Target, a phage tail assembly protein from Enterobacterales: MMTETMKASGTLALGVEYNGEMHRDYVLRLPTVGDEIDASDADVPDSGFGVALMAACLEKLGTIPKENLTYDLLRGLLSEDYEQLRVARDELKKKLKPESGAGGTSDTPASGSGDTATATKTSGR

Starting design, a 67-residue minibinder: MSEASKRRIVARFVRFEMRHAELARQGLEGSREYLDLAYRIHNLSYIIFGDPMMRRIYYELVAEAAQ

The predicted pose of the binder on its target:
């Protein structure tokens, strides 16, 4: 079972308040096709698509119930904390393609964004 | 999935494409926003053009925008 190697975990610098406590310990995974579809259908501004998709990727943030790991919750993160999530997901994506040979640039995600994971240049055919 | 949902998804995709093209016209192909949109468009295009109803909606919306 390779499930654990396809997850990233860590602790945010500040985290988010929920029910009077600060929640900082996260586990995230890569988005699925279903996550992409659901985020595309979500009632969020176009600029919020990346945050909505990140919310779908969070399996855990402290003890917050999964159904409350939402776009609205993540909008409250410090930018530094959100950047940490983005970096963690990009590192996880790198593990997914250890031998793709998608030009050495795929060893690092093409770029980080506040709103999305990015690696589009290597797939352009 | 309902047709209404498919229309929302495709409409958002078309807006991503329009913004991506606008950034290119501004000479901002290296910007973080441009690269994010390119990746997003790539992923969603696979979903949209693999679904016959979404494909039809896409071409309808593109044709309307070209009027």
């Amino acid at each position: 079972m390779m499930t654990e190697t396809m997850k990233a975990s860590g602790t945010l610098a500040l985290g988010v308040e929920y029910n009077g406590e600060m929640h900082r310990d996260y586990v995230l995974r890569l988005p699925t096709v279903g996550d992409e579809i659901d985020a595309s259908d979500a009632d969020v501004p176009d600029s919020g698509f990346g945050v909505a998709l990140m919310a779908a990727c969070l399996e855990k943030l402290g003890t917050i119930p999964k159904e409350n790991l939402t776009y609205d919750l993540l909008r409250g993160l410090l930018s530094e904390d959100y950047e940490q999530l983005r970096v963690a997901r990009d590192e996880l994506k790198k593990k997914l393609k250890p031998e793709s040979g998608a030009g050495g640039t795929s060893d690092t995600p093409a770029s980080g964004s506040g709103d999305t994971a990015t690696a589009t240049k290597t797939s352009g055919r | 999935m309902s047709e209404a949902s498919k229309r929302r998804i495709v409409a958002r995709f078309v807006r991503f494409e329009m913004r991506h093209a606008e950034l290119a016209r501004q000479g901002l192909e290296g910007s973080r926003e441009y690269l994010d949109l390119a990746y997003r468009i790539h992923n969603l295009s696979y979903i949209i053009f693999g679904d016959p109803m979404m494909r039809r909606i896409y071409y309808e919306l593109v044709a309307e925008a070209a009027q």

The site combined the target's acidic Glu36, Asp41 and Asp46 with hydrophobic Val33, Ile37 and Phe49 and basic Arg86 and Lys93. The binder's first helix lay against the stretch from Ser40 to Phe49, and its second reached Val33, Glu36, Ile37, Phe49 and Lys93. All structures and effects on binding were computed, and none was tested experimentally.

## Step 1: Y39E

Binder Tyr39, in the second helix, rested against target Lys93 and hydrogen-bonded to it. With glutamate there, the modelled interface improved, and the variant became the running best. Glu39 formed a salt bridge with Lys93, which probably outweighed its proximity to target Asp107. The binder also shifted, bringing its Arg15 against target Asp46.

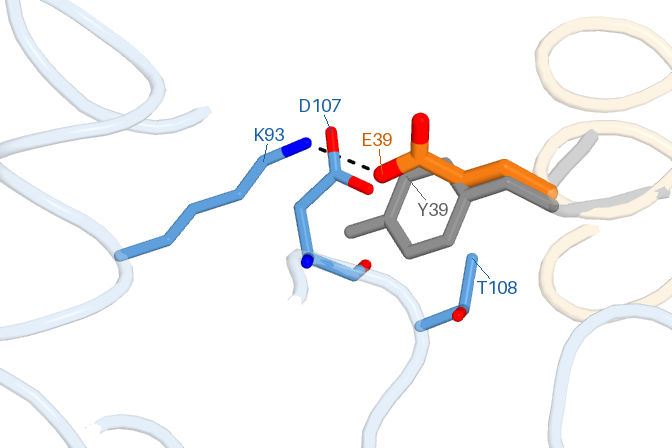
Y39E with target Lys93, Asp107 and Thr108, showing the old side chain in gray, the new in orange and target residues in blue. The close-ups each come from a single predicted structure, whose polar contacts are dashed; some don't hold up in repeat predictions, and the text doesn't count them.

## Step 2: R15D+I47L

Binder Arg15 formed a salt bridge with target Asp46, while Ile47 touched target Val33 and Ile37. The double mutant scored far below the running best and could not be placed reliably. Repulsion between Asp15 and Asp46 was a plausible cause, but neither mutation was tested alone.

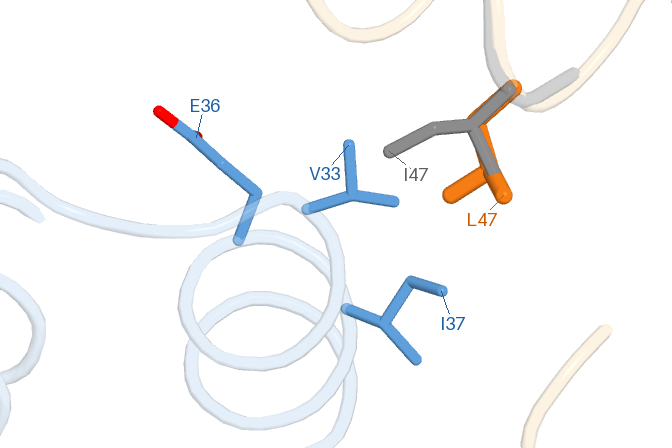
I47L with target Val33, Glu36 and Ile37.

## Step 3: R12Y

Binder Arg12 hydrogen-bonded to the target backbone at Ser40, Ala42 and Val44 and paired with Asp46. Tyrosine was expected to hurt greatly. No dependable binding mode emerged, presumably because a neutral ring cannot reproduce arginine's charge and spread of hydrogen-bond donors.

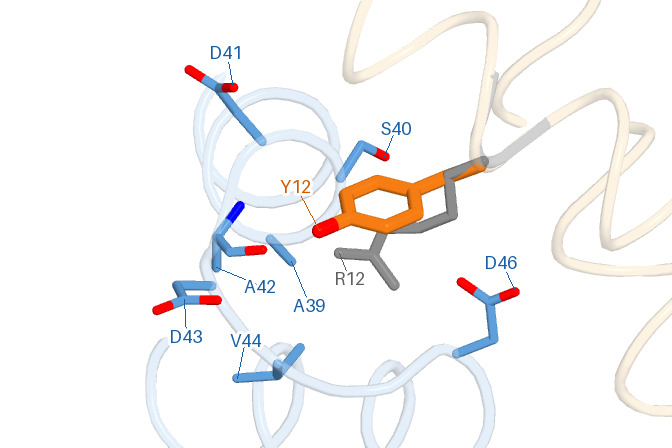
R12Y with target Ser40, Ala42, Val44 and Asp46.

## Step 4: R12M

Methionine replaced the same arginine, the partner of the target's backbone and Asp46. The modelled interface deteriorated sharply, leaving the binder's placement uncertain. A long, flexible side chain apparently did not suffice without the charged tip.

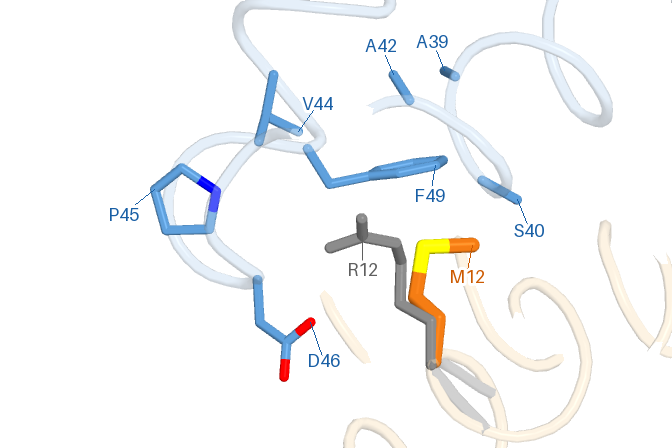
R12M with target Ser40, Ala42, Val44 and Asp46.

## Step 5: F16R

Binder Phe16, a helical turn beyond Arg12, lay against target Asp46 and Phe49. Arginine here scored far below the running best and gave no trustworthy complex. Any attraction to Asp46 seemingly failed to make up for the lost aromatic packing.

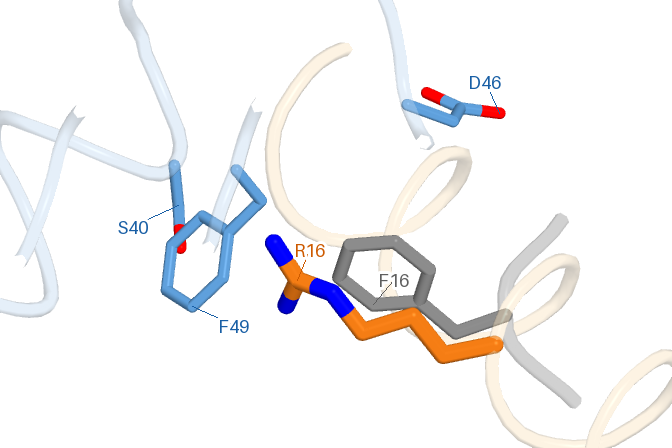
F16R with target Ser40, Asp46 and Phe49.

## Step 6: R40W

Binder Arg40 touched target Phe49 without forming a salt bridge to the target. Tryptophan scored above the running best and was carried forward. Trp40 covered Phe49 and Gly50, suggesting that a broad ring suited the surface left open by glycine. In the adjusted pose, binder Arg12 also met Phe49, and Asn43 settled against target Glu36.

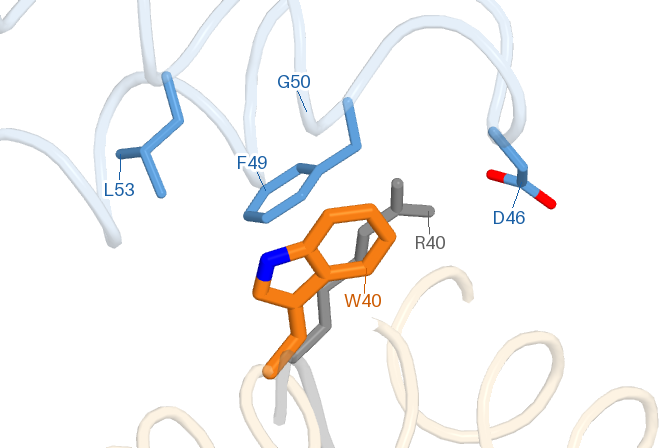
R40W with target Asp46, Phe49, Gly50 and Leu53.

## Step 7: F16M

Binder Phe16, still against target Asp46 and Phe49, was changed to methionine. The modelled interface deteriorated. The binder moved, and Met16 reached Phe49 but not Asp46, so the slimmer side chain probably filled the ring's space only in part.

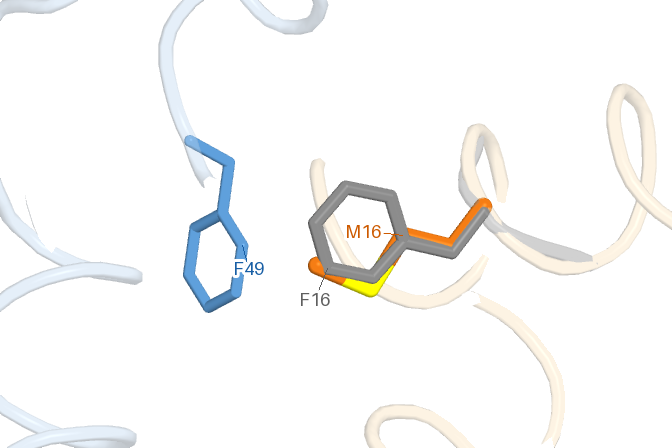
F16M with target Phe49.

## Step 8: F16I

Isoleucine was next substituted for the binder ring touching target Asp46 and Phe49. This variant scored far below the running best. The pose changed and Ile16 kept no consistent target contact, suggesting that hydrophobicity was insufficient without suitable reach and shape.

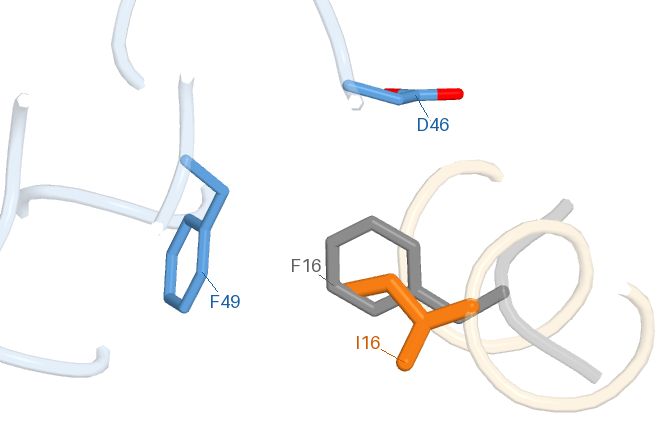
F16I with target Asp46 and Phe49.

## Step 9: L35W

Binder Leu35 only grazed Ser123, near the target's C-terminus. Tryptophan scored about level with the running best and was not retained. Although the pose shifted, the larger ring found no lasting partner, which likely explained the neutral result.

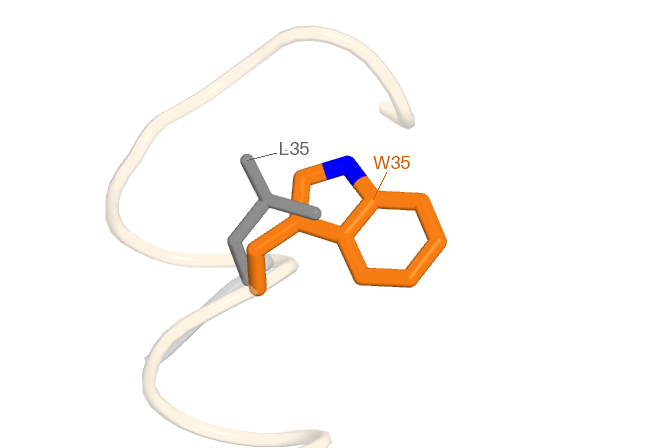
L35W, with no target residue near enough to be drawn.

## Step 10: L35E

The same leucine, in glancing contact with target Ser123, became glutamate. The mutation was expected neither to help nor to hurt, and Leu35 stayed. The binder again moved without residue 35 steadily engaging the target, consistent with a peripheral position.

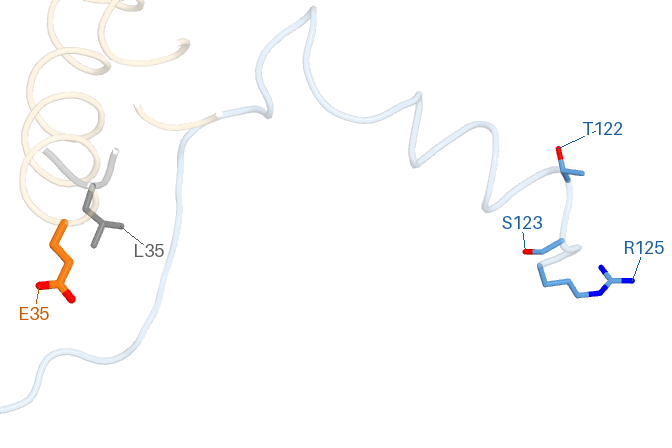
L35E with target Thr122, Ser123 and Arg125.

## Step 11: R12Y

This mutation recurred in the Trp40 background, where binder Arg12 touched target Phe49 as well as Asp46 and the nearby backbone. The modelled interface deteriorated severely, with no well-defined docking. Trp40 evidently could not compensate for losing the arginine's polar network.

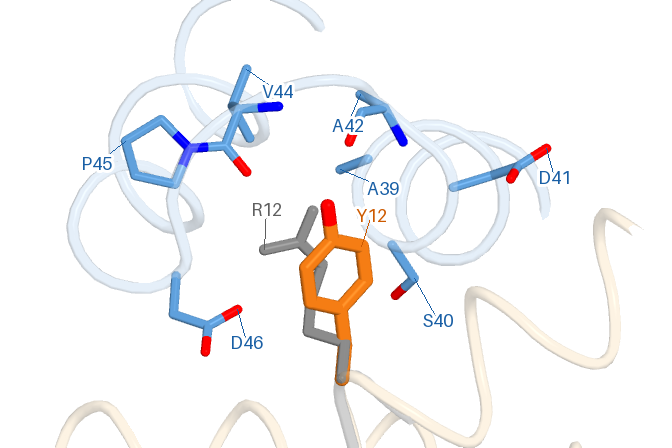
R12Y with target Ser40, Ala42, Val44, Pro45 and Asp46.

## Step 12: R32I+I47V

Binder Arg32 sat against the like-charged target Arg86, and Ile47 contacted target Val33 and Ile37. Together the mutations were expected to help, and both entered the running best. In the shifted pose, Ile32 merely brushed Arg86, while Val47 touched Ile37 but not Val33. Relief of charge repulsion was a plausible reason, although the two contributions could not be separated.

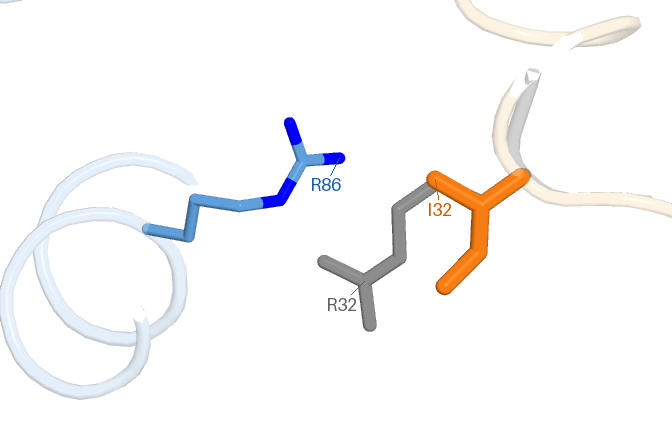
R32I with target Arg86.

## Step 13: F16L+L44T

Binder Phe16 contacted target Asp46 and Phe49, and Leu44 now leaned on target Glu36. The pair scored far below the running best, and no reliable complex was obtained. Both replacements were smaller and may have loosened the packing, but the loss could not be assigned to either.

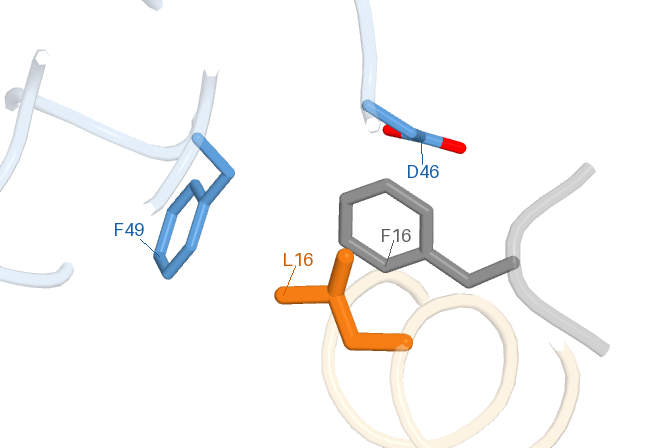
F16L with target Asp46 and Phe49.

## Step 14: R12K

Lysine replaced binder Arg12, which engaged target Asp46, Phe49 and the backbone of Ser40, Ala42 and Val44. The mutation was expected to hurt substantially. In an altered pose, Lys12 kept the salt bridge, the packing and the Val44 hydrogen bond, but lost the bonds to Ser40 and Ala42. This implied that arginine's branched guanidinium group mattered beyond its charge.

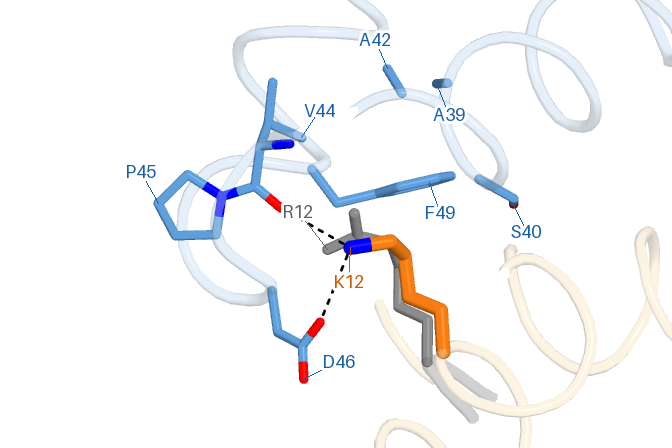
R12K with target Ser40, Ala42, Val44, Asp46 and Phe49.

## Step 15: W40R

Binder Trp40, lying over target Phe49 and Gly50, reverted to arginine. The modelled interface deteriorated markedly. Arg40 still touched Phe49 and gained a salt bridge with target Glu36, but the pose shifted, the Gly50 contact disappeared, and binder Asp36 lost its salt bridge with target Arg86. These losses apparently outweighed the new charge pair.

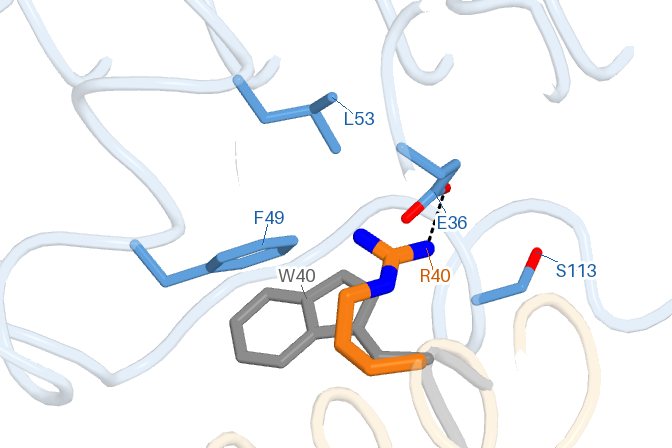
W40R with target Glu36, Phe49, Leu53 and Ser113.

## Step 16: N43K+L44K

Binder Asn43 and Leu44 both rested on target Glu36, with Asn43 also hydrogen-bonding to it. The double lysine variant scored far below the running best and had no credible placement. Close fit may have mattered more than complementary charge here, though either mutation could have been responsible.

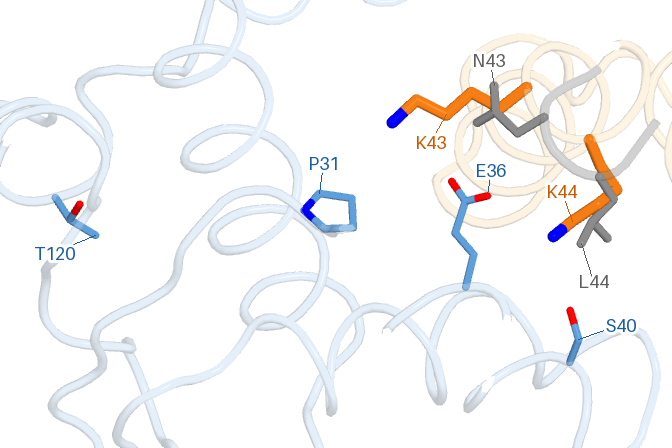
N43K+L44K with target Pro31, Glu36, Ser40 and Thr120.

## Step 17: L44N

Binder Leu44, in contact with target Glu36, was changed alone to asparagine. The modelled interface deteriorated steeply, and the binder's position became uncertain. Because asparagine is polar and only somewhat smaller, leucine's nonpolar surface probably mattered, either for the interface or for the binder's own fold.

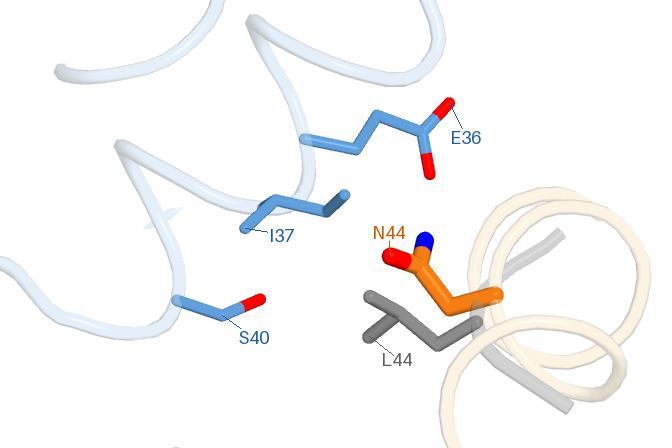
L44N with target Glu36, Ile37 and Ser40.

## Final design and predicted preferences

The best design overall came from step 12, carried R32I+Y39E+R40W+I47V and scored far above the start.

Final sequence: MSEASKRRIVARFVRFEMRHAELARQGLEGSIEYLDLAEWIHNLSYVIFGDPMMRRIYYELVAEAAQ

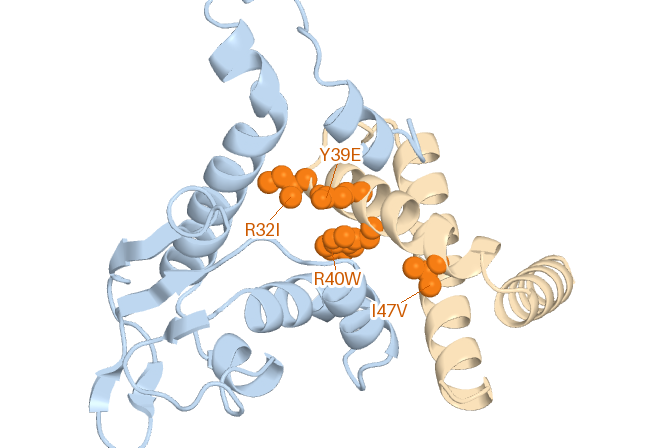
The final complex, with the target in pale blue, the binder in pale orange and side chains differing from the start as orange spheres.

On the binder's first helix, the predictions favored arginine at position 12, linking the target's backbone to Asp46, and phenylalanine at 16, against target Phe49. Every replacement tried at either position scored lower, even lysine for arginine. Binder Ser5, Arg8 and Ile9 met target Asp41, and Arg15 paired with Asp46, but none was varied alone.

On the second helix, the predictions favored tryptophan at 40 over target Phe49 and Gly50, glutamate at 39 opposite Lys93, and leucine at 44 against Glu36. Less direct evidence supported keeping binder Asn43 beside target Glu36 and binder Asp36 beside target Arg86, with a neutral residue at 32 and a small hydrophobic one at 47. Position 35 tolerated both bulk and negative charge. The models argued against giving up the packing at 16, 40 or 44 for polar or charged side chains and, more tentatively, against placing like charges opposite target Asp46 or Arg86.